The target was a ubiquitin-like domain-containing protein from Eumetazoa.

Target sequence: MADEDAEDSTEFEGLSHSEAMSIFRKELSKVMQDPLLVGLPSEPTVEEITAQLALEHGLAIMVNVRQQDKMATILPVVVVQDATVLDLKKAIQRHITLKQTREGGATYISWKYVWRTFWLMFEGQKLSDDHKSLKEYGISSRDEVTFAKRLKRK

Starting minibinder sequence: MEEEEEEEEYTEEEFEEELEELEEELEELEEKESRSEYLLKLLEALIEGYAFFARNANLKTAIRYIKIILKILKNYRKKR

In silico complex, binder last:
């Protein structure tokens, strides 16, 4: 193998922007083939990678959020260790929006309507205080949170 | 307060500083022998660089980024 001193440095001179970007795509594809990355989507976002890093560093937890759809889909939502209920709600919104974009579905969701209509629930508890931490509700990594319709007494 | 919407156009110096920080972080991850974290950080850098240069035509900066990433990848593959 040639050493790195001269020929590697000059090998890229004269490349167009398009050619340089092709090299980036090629190297990205090679990295994505590593078996340690099998759990990531094929085109992960920076946010998804950063979340995975935070999980591995113990700086984040993963909350399993069960959707209210017929399939009862489980969303693995990542939040920081000291996340509040509001932080979880925002993370759910980002996760669902990204999932819809990848599946080619409609992108409009009225999150104001969603949060006005549903409680997030953990073990029978309503997560009613947006500023309270998930830890204060007893929520740990890999715990399941669900949606429940708010009961109106009028 | 008037704010000029600052376009995300890196100076060459700012970009070099970010790459140096990446190399230092990767060296720390190698010392901890955390292969998955190393690989995730490298993937993050590739995706950010790809997205940045898809939006910008600064060829000199793109080539420098590629050289550094290829150096890092060579080191990673030697350890496999």
């Amino acid at each position: 193998m040639a050493d790195e001193d001269a020929e590697d440095s000059t090998e890229f001179e004269g490349l167009s922007h398009s050619e340089a970007m092709s090299i980036f795509r090629k190297e990205l594809s090679k990295v994505m083939q590593d078996p340690l990355l099998v759990g990531l989507p094929s085109e992960p976002t920076v946010e998804e990678i950063t979340a995975q890093l935070a999980l591995e560093h113990g700086l984040a937890i993963m909350v399993n959020v069960r959707q209210q759809d017929k399939m009862a889909t489980i969303l693995p939502v990542v939040v920081v260790q000291d996340a509040t209920v509001l932080d979880l709600k925002k993370a759910i919104q980002r996760h669902i929006t990204l999932k819809q974009t990848r599946e080619g579905g409609a992108t409009y969701i009225s999150w104001k309507y969603v949060w006005r209509t549903f409680w997030l629930m953990f073990e029978g508890q309503k997560l009613s205080d947006d500023h309270k931490s998930l830890k204060e509700y007893g929520i740990s990594s890999r715990d399941e949170v669900t949606f429940a319709k708010r009961l109106k007494r009028k | 307060m008037e704010e000029e919407e600052e376009e995300e156009e890196y100076t060459e110096e700012e970009f070099e500083e970010e790459l140096e920080e990446l190399e230092e972080e990767l060296e720390e991850l190698e010392e901890k022998e955390s292969r998955s974290e190393y690989l995730l950080k490298l993937l993050e850098a590739l995706i950010e660089g790809y997205a940045f240069f898809a939006r910008n035509a600064n060829l000199k900066t793109a080539i420098r980024y590629i050289k550094i990433i290829l150096k890092i990848l060579k080191n990673y593959r030697k350890k496999r």

All structures and effects described here were computed, and none was measured in an experiment.

The first trial made the binder mutations F53Y/N56R. F53, in helix 2, lay against target M21 and F24, and both it and the loop residue N56 formed backbone hydrogen bonds with target H17. Predicted affinity decreased, and the starting design remained the parent sequence. The variant could not be placed reliably on the target, so the cause was unclear.

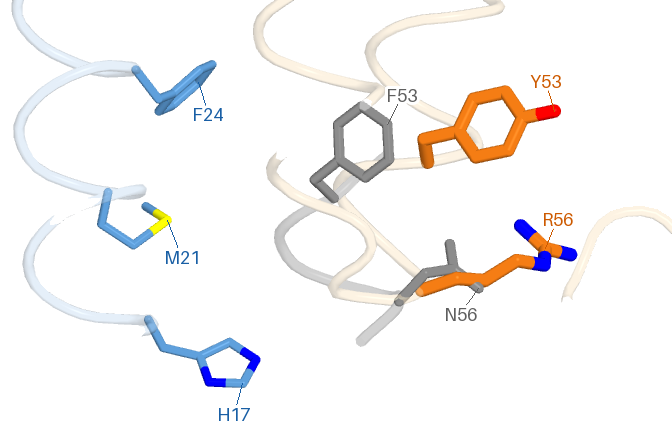
F53Y/N56R near target H17, M21 and F24, with old side chains in gray, new ones in orange and target residues in blue. Dashes in these pictures mark polar contacts in a single prediction; the text counts only contacts that most of the models share.

Trial 2 introduced S36D/E48I in helix 2, where S36 hydrogen-bonded to target E56 and E48 touched target V46. Computed binding went down, again without a trustworthy pose. An aspartate might be repelled by target E56, but that remained a guess.

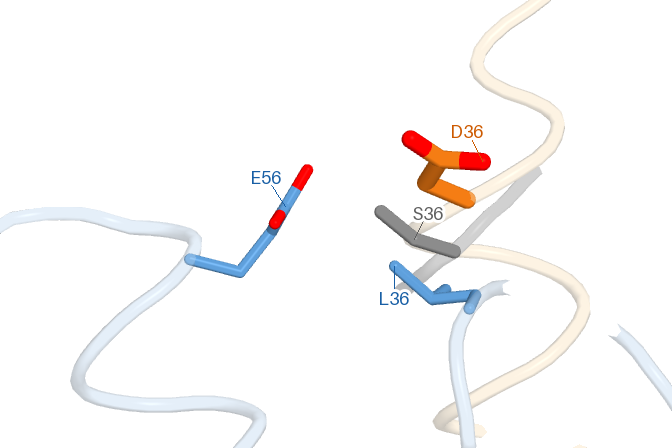
S36D with target L36 and E56.

Trial 3 tested S36K/E37I. Beside the serine's hydrogen bond, E37 touched target L53, E56 and H57, hydrogen-bonding to H57 but holding its negative charge close to E56. Predicted binding was stronger, and this became the parent sequence. K36 formed a salt bridge with target E56, I37 rested against target E56 and H57, and binder K41 now reached target L53. Replacing repulsion with attraction around E56 probably helped, although the mutations were not tested separately.

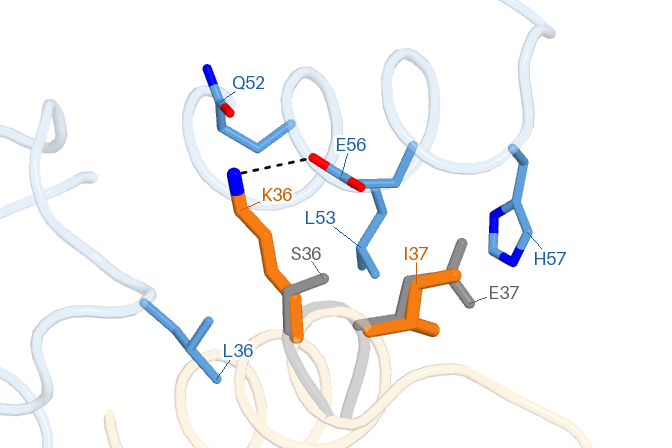
S36K/E37I with target L36, Q52, L53, E56 and H57.

In trial 4, E2Q/A54K changed a residue near the N terminus with no lasting target contact and a helix 2 alanine that only grazed target H17 and M21. Predicted affinity was essentially unchanged, so the parent sequence was kept. Q2 made no persistent contact either, while K54 leaned on target M21, a contact that apparently added little.

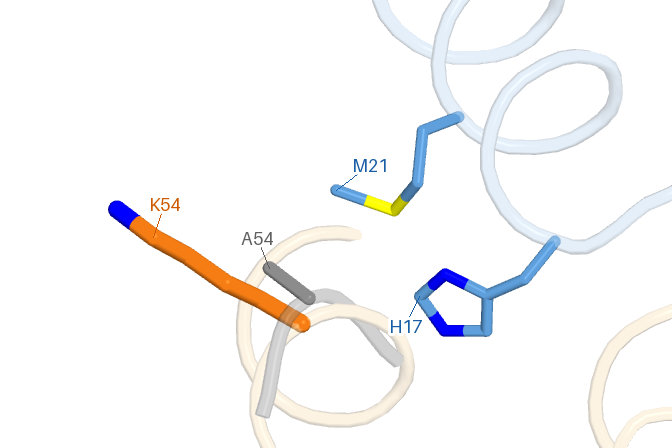
A54K with target H17 and M21.

Trial 5 made K67Y in helix 3, where the lysine lay against target S9 and F12. Computed binding stayed about level, and the mutation was not retained. The tyrosine touched F12 but no longer S9, suggesting that an aromatic ring offered no net advantage over the lysine's long hydrocarbon stem.

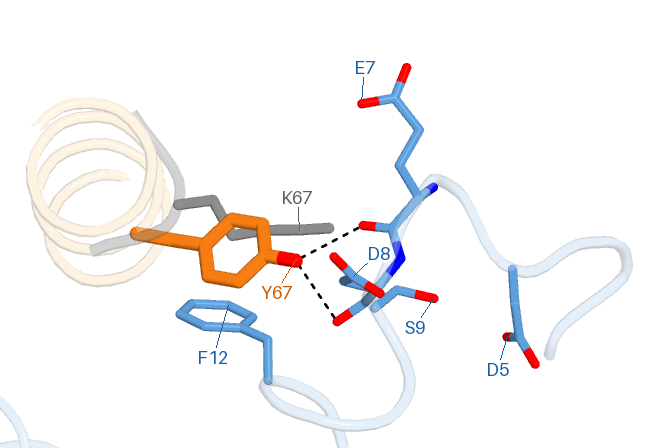
K67Y with target D5, E7, D8, S9 and F12.

Trial 6 tested L70V, one turn along helix 3, at a leucine that contacted target F12 and E27. The mutation was predicted to stabilize the complex and joined the parent sequence. V70 left E27 and nestled among target F12, I23 and F24. Elsewhere, binder L59 and I63 reached target H17, while binder L43 and L46 lost touch with target V31. The shorter, branched side chain probably fitted this hydrophobic patch better and let the helices settle differently.

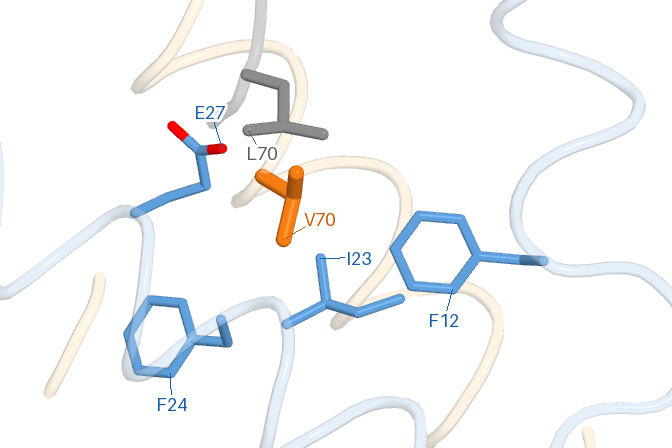
L70V with target F12, I23, F24 and E27.

Trial 7 made K36H, replacing the lysine that touched target L36 and formed a salt bridge with target E56. Predicted binding was weaker, and K36 stayed. The histidine touched both residues and hydrogen-bonded to E56 and the backbone of L36, but the salt bridge was gone. Since histidine is mostly neutral, this suggested that a positive charge served better here than hydrogen bonds alone.

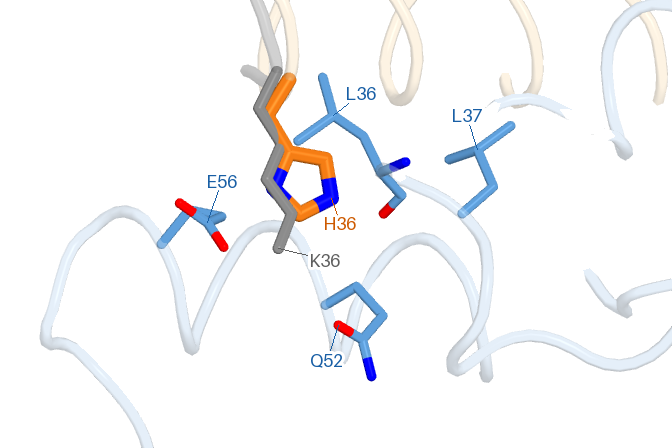
K36H with target L36, L37, Q52 and E56.

Trial 8 combined I69M/K74R in helix 3. I69 touched target F24, while K74 formed a salt bridge with target E11 and lay against target E27. Predicted affinity increased, and both mutations were carried forward. M69 kept the contact with F24, and R74 formed salt bridges with both E11 and E27. Arginine's broad guanidinium group is well suited to spanning carboxylates, a plausible source of the gain, though the flexible methionine may also have contributed.

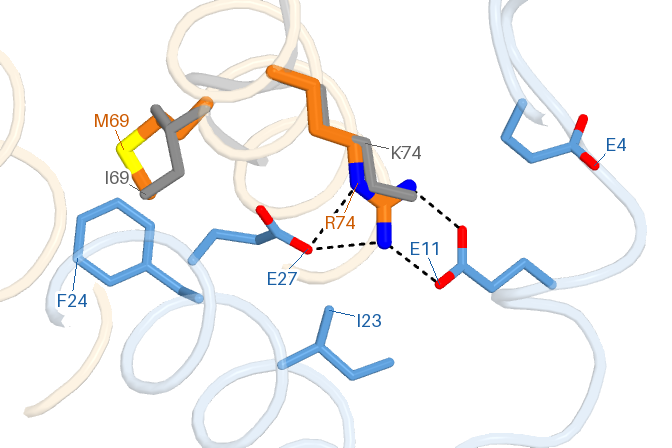
I69M/K74R with target E4, E11, I23, F24 and E27.

Trial 9 introduced E44N/I47L in helix 2. E44 hydrogen-bonded to target T50 and touched target L53, and I47 sat against target P44, V46 and I49. The pair was computed to be roughly neutral, leaving the parent sequence in place. N44 touched target I49 instead, and L47 shifted to target F24. Either the original contacts were dispensable or the new ones made up for them.

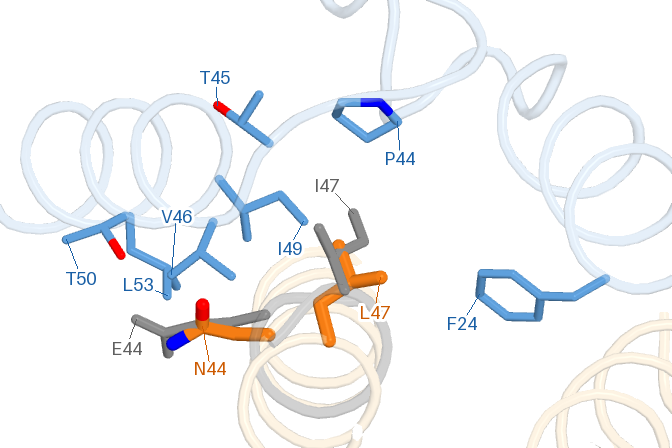
E44N/I47L with target F24, P44, T45, V46, I49, T50 and L53.

In trial 10, E44L/K67R replaced the same glutamate, with its contacts to target T50 and L53, and the lysine beside target S9 and F12. Computed binding went down, and both mutations were dropped. L44 lay against target V46 and I49, and R67 kept only F12. The T50 and S9 contacts had each been lost before with little net effect, so their loss did not readily explain the result.

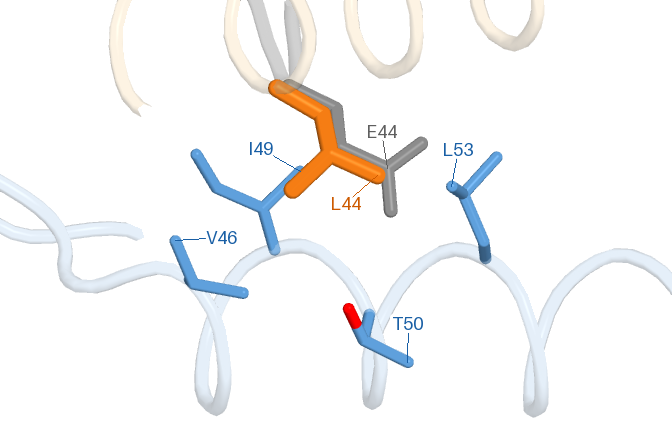
E44L with target V46, I49, T50 and L53.

Trial 11 tested R35Y/E44Q in helix 2. R35 formed a salt bridge with target D34 and touched target L36, while E44 met target T50 and L53. The pair was predicted to destabilize the complex and was set aside. Y35 retained only the L36 contact, and Q44 kept the hydrogen bond to T50 but left L53. Losing the D34 salt bridge was a likely cost, although position 44 also gave up its charge.

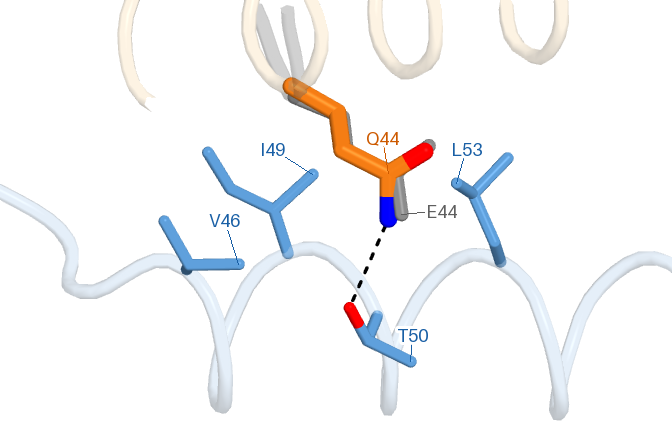
E44Q with target V46, I49, T50 and L53.

Trial 12 made Y76F/R77K near the end of helix 3. Y76 touched target V31 and hydrogen-bonded to target D34, while R77 lay along target K30 and V31 despite sharing the charge of K30. Predicted affinity decreased sharply, and the parent sequence stood. F76 still touched V31 but lacked the hydroxyl needed for the hydrogen bond, and K77 had no stable contact. Either loss could have mattered, even though both substitutions were conservative.

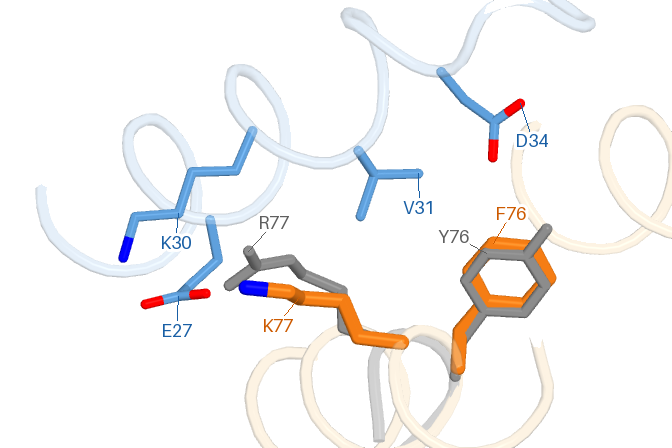
Y76F/R77K with target E27, K30, V31 and D34.

Trial 13 introduced V70G at the valine set among target F12, I23 and F24. Predicted binding was much weaker, so V70 was retained. The glycine made no lasting contact, and binder E44 lost its hold on target T50 and L53. Removing the side chain probably left the hydrophobic patch unfilled, and glycine also tends to loosen helices. Of the residues tried here, valine seemed the best fit.

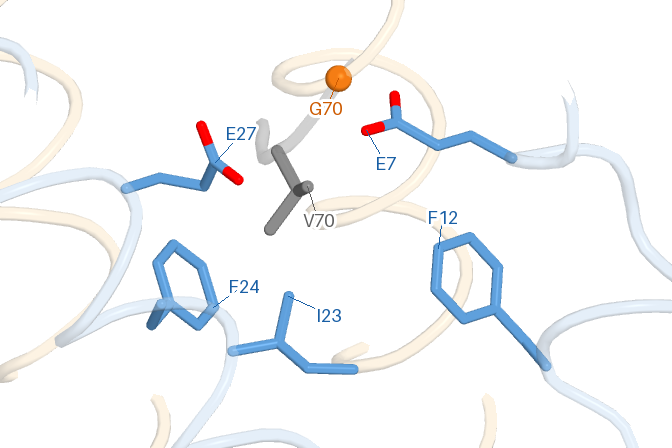
V70G with target E7, F12, I23, F24 and E27.

Trial 14 paired K41M/M69D. K41, in helix 2, touched target L53, and M69, in helix 3, touched target F24. The combination was computed to be highly unfavorable and was discarded. M41 still met L53, but D69 lost F24 and the binder shifted on the target. A short, charged side chain probably suited this aromatic surface poorly compared with isoleucine or methionine, though K41M could have played a part.

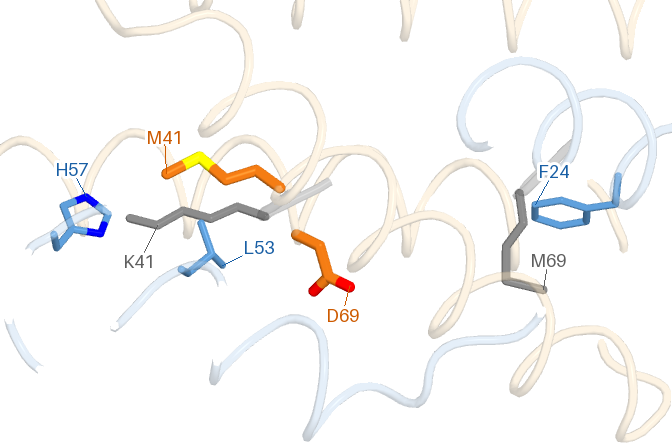
K41M/M69D with target F24, L53 and H57.

Trial 15 tested L40Q/I47T in helix 2. Binder L40 was surrounded by target L37, I49, Q52 and L53, and I47 by target P44, V46 and I49. Computed binding went down steeply, and the parent sequence was unchanged. No reliable pose emerged, so the new contacts were unknown. Putting polar groups against this largely hydrophobic surface was a plausible cause.

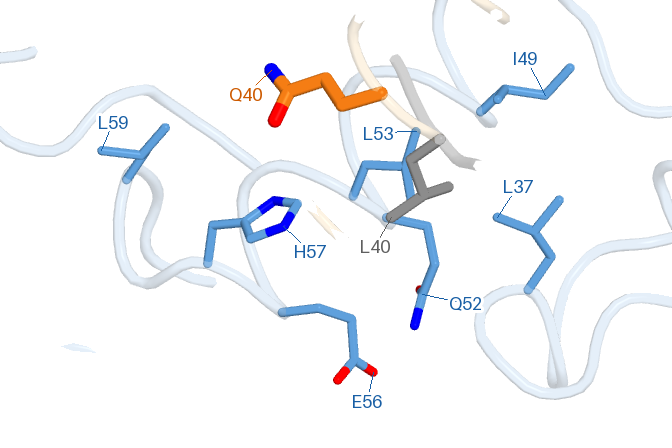
L40Q with target L37, I49, Q52, L53, E56, H57 and L59.

In trial 16, I66V/L73I altered helix 3, where I66 touched target A20 and M21, and L73 reached target F24, E27, L28 and V31. Predicted affinity decreased, and neither mutation was kept. V66 met target F12 and F24 instead, while I73 held only E27 and V31. Both residues remained hydrophobic, so size and shape probably mattered, with isoleucine apparently lacking leucine's reach at position 73.

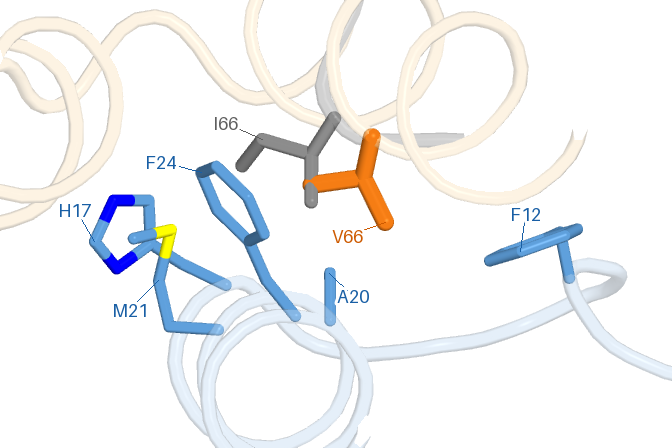
I66V with target F12, H17, A20, M21 and F24.

Trial 17 made K71R at a helix 3 lysine with no persistent target contact. The mutation was computed to be unfavorable, and K71 remained. The arginine only brushed target D8, and binder E44 lost contact with target L53. These small changes did not clearly account for the outcome.

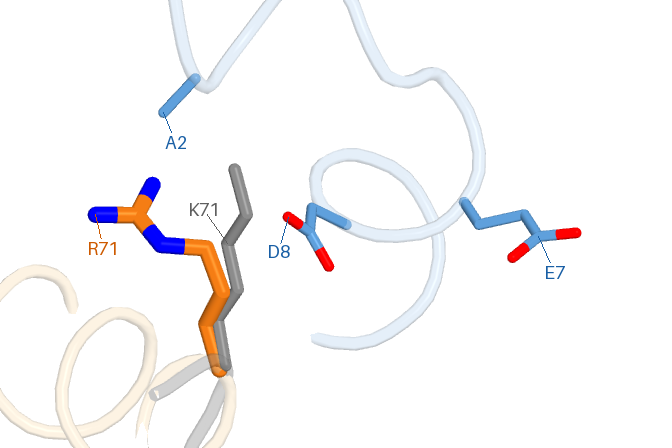
K71R with target A2, E7 and D8.

Trial 18 introduced I37N/L73E. I37 rested against target E56 and H57, and L73 against target F24, E27, L28 and V31. The pair was predicted to destabilize the complex greatly and was not adopted. N37 touched target L53 and E56, while E73 gave up the leucine's contacts and placed a negative charge near target E27. The salt bridge from binder R35 to target D34 also disappeared. Repulsion and lost hydrophobic contact at position 73 were likely contributors, though I37N may have added to the cost.

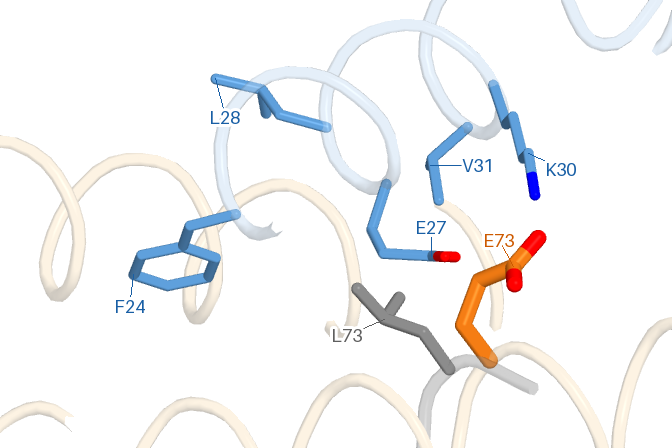
L73E with target F24, E27, L28, K30 and V31.

The best design overall was the parent sequence established in trial 8, carrying S36K/E37I/I69M/L70V/K74R. Its predicted binding was far stronger than that of the starting design, and its interface was modelled with confidence.

Final sequence: MEEEEEEEEYTEEEFEEELEELEEELEELEEKESRKIYLLKLLEALIEGYAFFARNANLKTAIRYIKIMVKILRNYRKKR

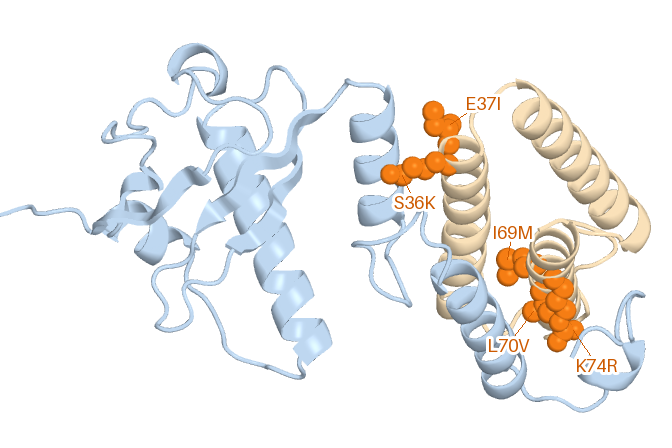
The whole final complex, with the target in pale blue, the binder in pale orange and side chains that differ from the start as orange spheres.

For this target, the predictions favored a well-fitted hydrophobic face on helices 2 and 3. The clearest case was a compact valine at binder position 70, against target F12, I23 and F24. Paired mutations also supported leucine at 73, isoleucine at 66 and a nonpolar residue such as methionine at 69. In helix 2, they supported leucine at 40 and isoleucine or leucine at 47, on the side facing target L37, I49 and L53. Binder L43, Y50 and F53 also lined the interface, but their individual contributions were not tested.

Around this face, the predictions favored partners for the target's acidic residues: binder K36 for target E56, with an uncharged I37 beside it, binder R74 for target E11 and E27, and binder R35 and Y76 for target D34. They also favored keeping E44 and R77, though most of these preferences rested on paired mutations. Extra bulk at binder positions 54 and 67 brought no computed gain. The changes they argued against were acidic residues near target E56, E27 or F24, polar residues or glycine within the hydrophobic face, and swaps that removed a salt bridge or the tyrosine hydroxyl facing target D34.